Q: What chemical problem does this site on the FMN-dependent NADH-azoreductase from Bacillales pose?

A: It offers strand edges that need hydrogen-bond partners, beside aromatic and aliphatic side chains that need shelter from water. A binder has to satisfy both at once. All structures and outcomes here are computed, with no affinity measured.

Q: The target sequence is: MKSFIWTFFKENIPHIDADVLGGWGKLQKGTEFTELTADEQSKVGRLAELVDQFTAADKFVFVTPLWNFSFPPVMKAYLDAVAVAGKTFRYTQEGPVGLMTDKKALHIQARGGYYSEGPAANMEMGNRYIETIMNFFGVPSMECLYLEGHNANPEKAQEIKENGIARAKDLAHTF

The starting binder, a 72-residue minibinder, is: KKQRFIVILFSPGNVVIIVIDVDDDDDQDAADIILQLALPFLAKLAKSKDDPDDDIEELMELFAEAIEERRR

Each trial alters the template, the best design so far. In the first, are N14T, I34Y, A46Q and M60I a help, a hindrance or neither?

A: A large predicted hindrance. In the template, the binder's Asn14 lies against target Lys10 and Glu11, Ile34 against Val61, and Met60 against Phe8, while Ala46 grazes target His150. Larger side chains at 34 and 46 might crowd the interface, but the variant cannot be placed reliably, so the cause stays open.

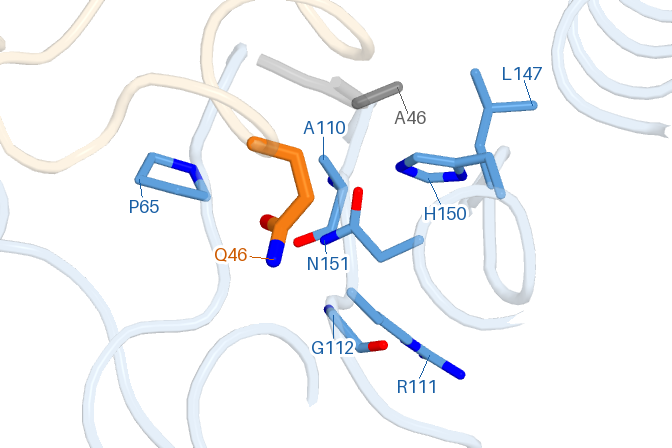
A46Q near target Ala110, His150 and Asn151, with the old side chain gray, the new one orange and target residues blue. Dashes in these pictures mark polar contacts in a single prediction; the text counts only contacts that most of the models share.

Q: What follows from I6F, A31G, L39Y and R70P?

A: Decline, and a steep one, in predicted binding. Binder Ile6 normally rests on target Gln53 and Ala57, and Ala31 on target Ala172. Leu39 skims target Ile165, and Arg70 sits near a like charge, target Lys2. No trustworthy pose emerges. Glycine and proline may unsettle the binder's helices, and the new rings may fit poorly.

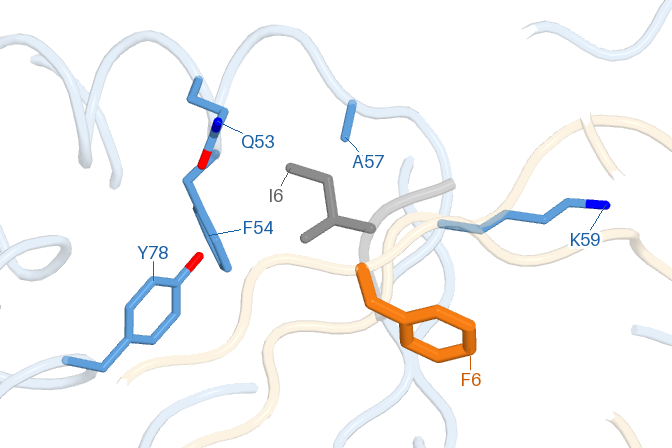
I6F laid onto the earlier pose, near target Gln53, Phe54 and Ala57.

Q: Do F10Y, V19T and L35R improve binding?

A: No, they are predicted to be roughly neutral, so the template stays. The binder's Tyr10 trades target Thr64 for Pro65 and Trp67 and adds a backbone hydrogen bond to Val63. Thr19 keeps its backbone bond to target Thr7 but leaves Phe9, and Arg35 gives up target Ala168. Gains and losses may cancel.

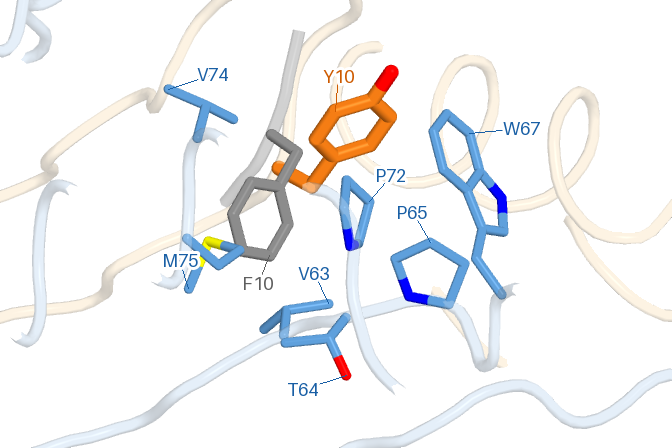
F10Y among target Val63, Pro65, Trp67 and Pro72.

Q: Suppose L35D, A43Q and K47E go in. What happens to binding?

A: It is predicted to decrease. Binder Leu35 covers target Ala168 in the template, whereas Ala43 and Lys47 only brush the target. Aspartate's short, charged side chain may suit that nonpolar spot badly, though there is no dependable pose to check.

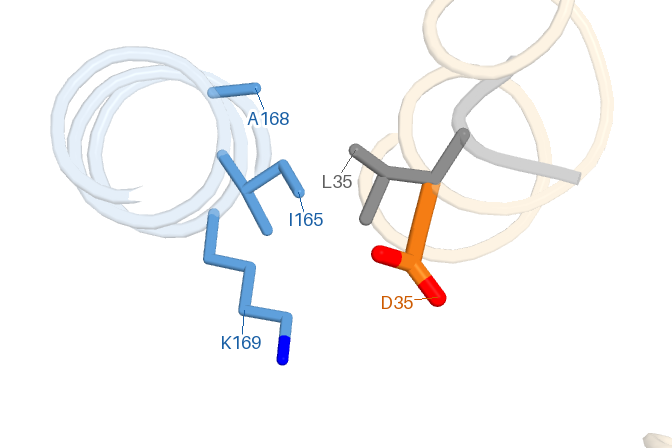
L35D beside target Ile165, Ala168 and Lys169.

Q: If the binder carried R4H, I6V, V15F and L35M, would binding get stronger?

A: No, it is expected to weaken greatly. Binder Arg4 and Ile6 pair through their backbones with the target's Asp58 to Val61 stretch, and Val15 pairs with target Glu11 while touching Ile13 and Val74. Reshaping both binder strands, along with helical Leu35, may spoil the fit, but the model finds no convincing placement.

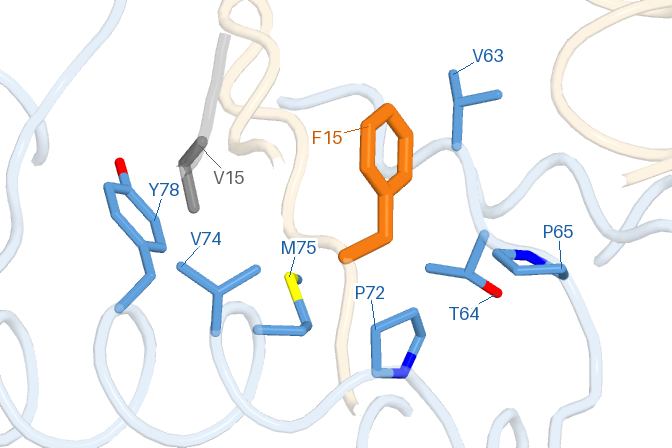
V15F laid onto the earlier pose, near target Pro72, Val74, Met75 and Tyr78.

Q: What is the verdict on I6L with D55L?

A: A predicted help, and this becomes the template. The binder's Leu6 keeps isoleucine's backbone bonds and its contacts with target Gln53 and Ala57, and also reaches Phe54 and Phe60. Branching farther from the backbone plausibly suits this pocket. Binder position 55 has no lasting target contact before or after, though an indirect contribution is possible.

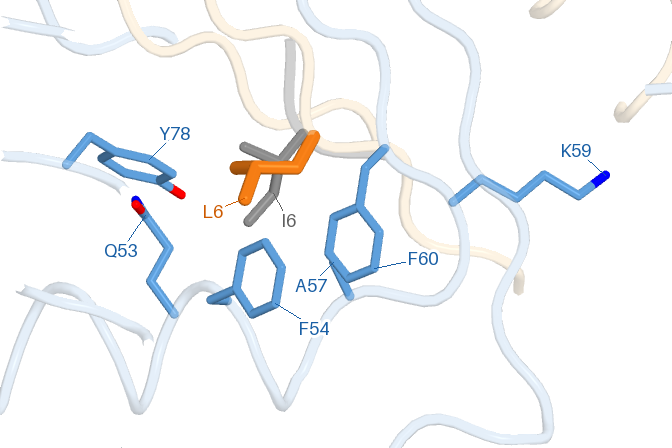
I6L with target Gln53, Phe54, Ala57 and Phe60.

Q: A verdict on F5S, P12W and V19I?

A: Decline, by prediction. Binder Phe5 lies on target Lys59 and Phe175, and serine abandons both. Trp12 loses proline's contact with target Trp67. The binder adopts a different pose, with Ile19 now against target Val63. Losing the ring at 5 may remove an anchor, but the changes are not separated.

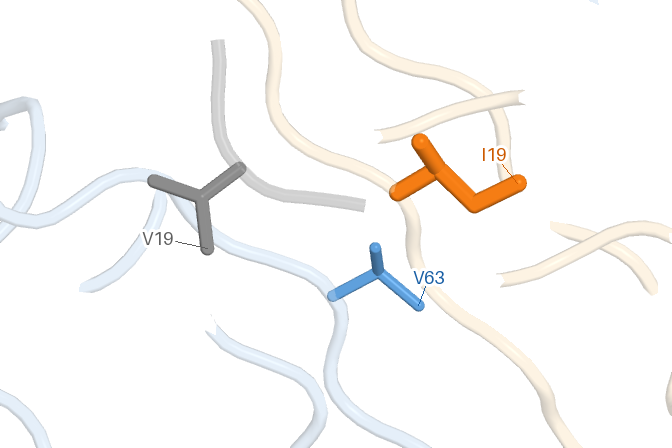
V19I near target Val63, with the old binder laid onto the new pose.

Q: Do F10Y, L42T and S48D improve binding?

A: Yes, in the prediction, and all are carried forward. The binder's Tyr10 keeps the backbone bond to target Val63 and shifts toward Pro65, Trp67 and Pro72, where a ring with a polar tip may sit well. In the first helix, the smaller Thr42 meets target Val63 instead of Ile108, Gln109 and Ala110. Loop position 48 stays clear of the target. F10Y also appeared in a neutral trial, so it cannot simply take the credit.

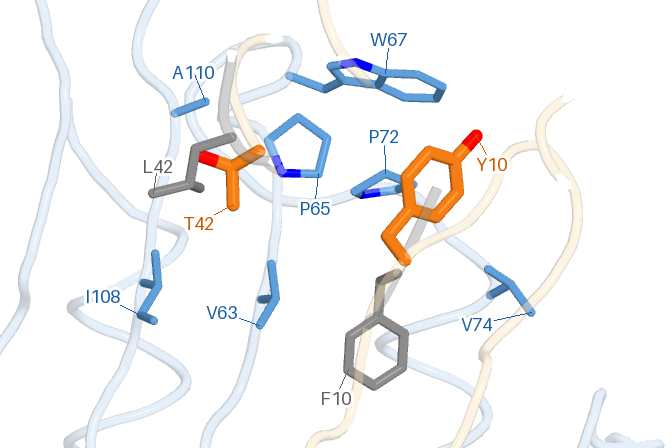
F10Y and L42T with target Val63, Pro65, Trp67 and Ile108.

Q: What happens on introducing K2H, A38K, L39Q and I67L?

A: Predicted binding decreases sharply. Binder Leu39 nestles among target Ile108, Leu145, Leu147 and Ile165; glutamine holds none of them, and Lys38 finds no partner. His2 loses lysine's hydrogen bond to target Ser3, Leu67 leaves target Phe4 and Trp6, and the pose shifts. Polar groups facing that greasy patch are a likely cause.

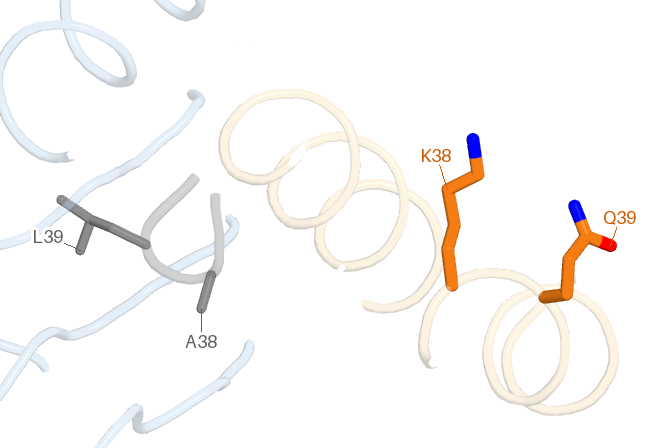
L39Q and A38K, with the old binder laid onto the new pose and no target residue close enough to draw.

Q: Would I8P, N14G, Q28E and K47V strengthen binding?

A: No, the model has it weakening severely, with no reliable pose. Binder Ile8 touches target Phe60, Phe62, Met75 and Tyr78 and makes backbone bonds to Val61 and Val63. Proline lacks the amide hydrogen for such pairing, making it the main suspect. The other changes put at risk binder Asn14's contact with target Lys10 and Gln28's hydrogen bond to target Ala172; Lys47 is peripheral.

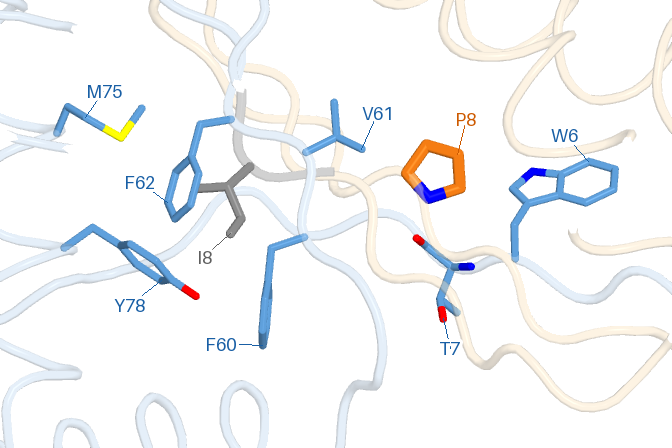
I8P laid onto the earlier pose, near target Val61, Phe62, Met75 and Tyr78.

Q: F5Y, P40L and I56N: help, hindrance or neither?

A: A help, as computed, giving a new template. The binder's Tyr5 preserves the ring contact with target Lys59 and Phe175. Leu40 adds target Ile165 to proline's contact with Lys161, and probably makes a more regular helix. Asn56 gives up target Phe8, a loss the combination evidently tolerates.

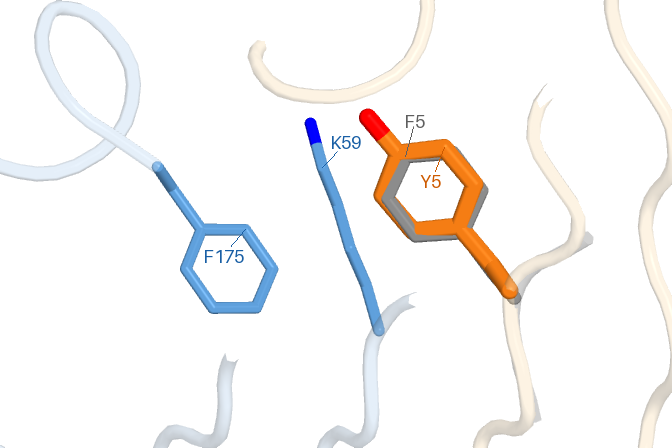
F5Y beside target Lys59 and Phe175.

Q: And a verdict on Q3K, V19K, D32E and R70T?

A: Improvement is the prediction, so these join the template. Binder Lys3 stays against the target's acidic Asp58. Lys19 lies along target Thr7 and forms a backbone bond to it, where valine was only loosely placed, and the longer Glu32 reaches target Ala172. Thr70 exchanges target Met1 for Lys2, Phe4 and Trp6, hydrogen-bonding to the last. Any of these could contribute.

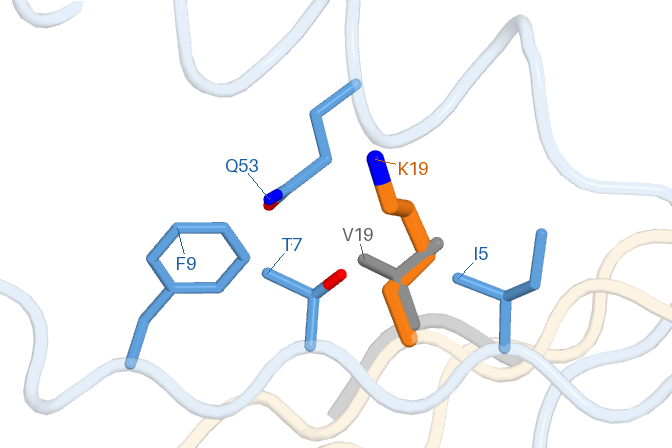
V19K near target Ile5, Thr7 and Phe9.

Q: Do L9R, I34Y, L35N and F41W improve binding?

A: No, they make predicted binding much worse. By now binder Leu35 sits among target Val61, Leu106, Leu171, Ala172 and Phe175, and the small, polar asparagine merely skims that area. Tyr34 makes no steady contact. Arg9 and Trp41 both touch target Val63, the former bringing charge to a nonpolar surface. Poorer hydrophobic burial is the likely explanation.

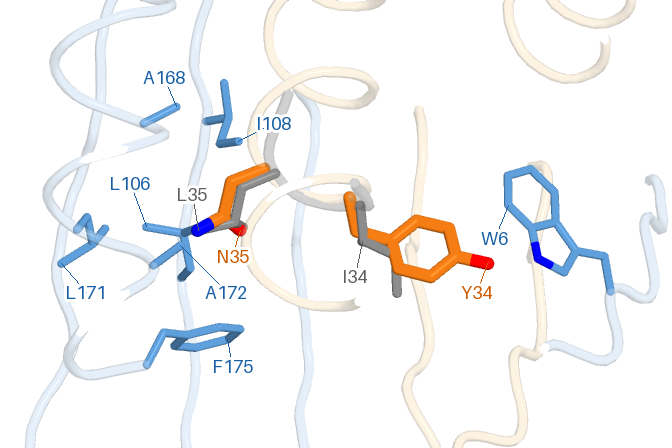
L35N and I34Y near target Trp6, Leu106, Leu171 and Phe175.

Q: What happens with V15L, K44L and L59A?

A: Modelled binding decreases, and the local contacts do not explain it. Binder Leu15 keeps all of valine's partners, and Leu44 and Ala59 stay off the target. Elsewhere, the binder's second helix loses contacts with target Trp6 and Phe8, so trimming its Leu59 may loosen that helix.

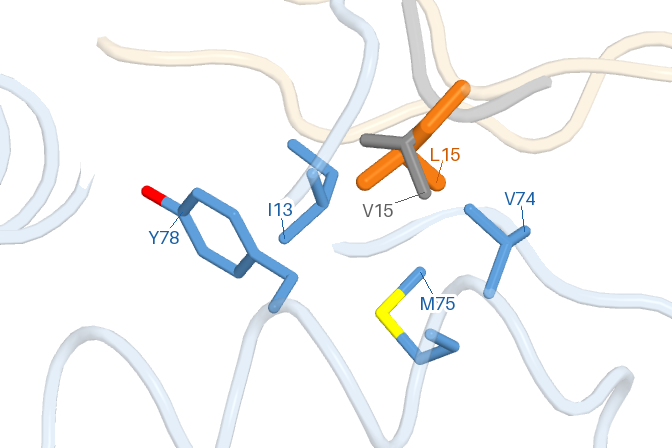
V15L among target Ile13, Val74, Met75 and Tyr78.

Q: Would A43N and I67M make binding stronger?

A: No, it is predicted to stay about the same, and neither is kept. Binder Asn43 retains target Lys161 and adds Leu147 and a hydrogen bond to His150. Met67 touches target Phe8 as well as Trp6. The cost of desolvating an amide and ordering a flexible chain may offset these contacts.

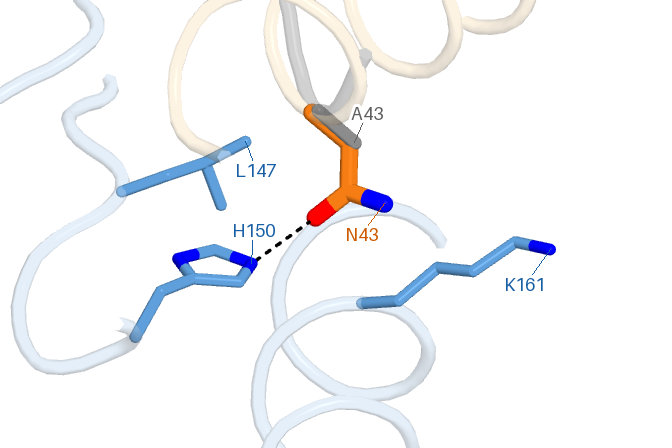
A43N with target Leu147, His150 and Lys161.

Q: Which design comes out best overall?

A: The template formed by Q3K, V19K, D32E and R70T, which also carries I6L, D55L, F10Y, L42T, S48D, F5Y, P40L and I56N. It is predicted to bind far better than the start, with a confidently modelled interface.

Its sequence is: KKKRYLVILYSPGNVVIIKIDVDDDDDQDAAEIILQLALLFTAKLAKDKDDPDDLNEELMELFAEAIEETRR

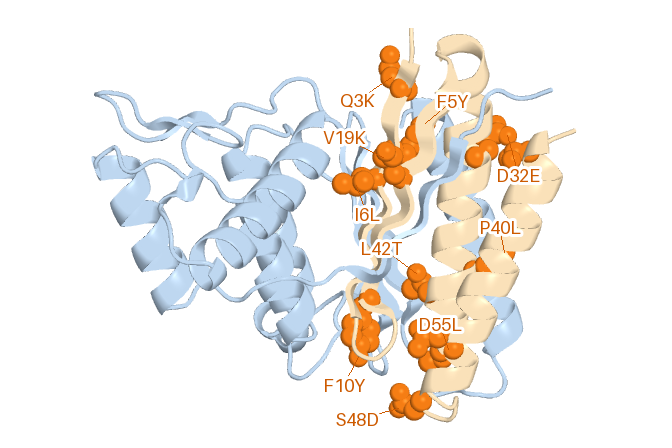
The final complex, with the target pale blue, the binder pale orange and side chains that differ from the start as orange spheres.

Q: So what does this target want from a binder?

A: The predictions favor two paired strands: binder residues 4 to 10 along target Asp58 to Val63, and 15 to 21 along target Ile5 to Glu11. On the first, they favor an aromatic ring at 5 against target Phe175, leucine at 6 reaching Phe54 and Phe60, aliphatic residues at 8 and 9, and tyrosine at 10 by Pro65 and Trp67. On the second, valine at 15 and lysine at 19 fit.

On the binder's helices, they favor leucines at 35, 39 and 40 against the target's nonpolar face around Leu106, Leu147 and Ile165. Threonine fits at 42, and hydrophobic residues at 60, 63 and 67, with threonine at 70, cover target Trp6 and Phe8.

They disfavor proline in the paired strands, loss of the ring at 5, and short polar side chains at 35 or glutamine at 39. Since every trial combines changes, each single-position preference remains an inference.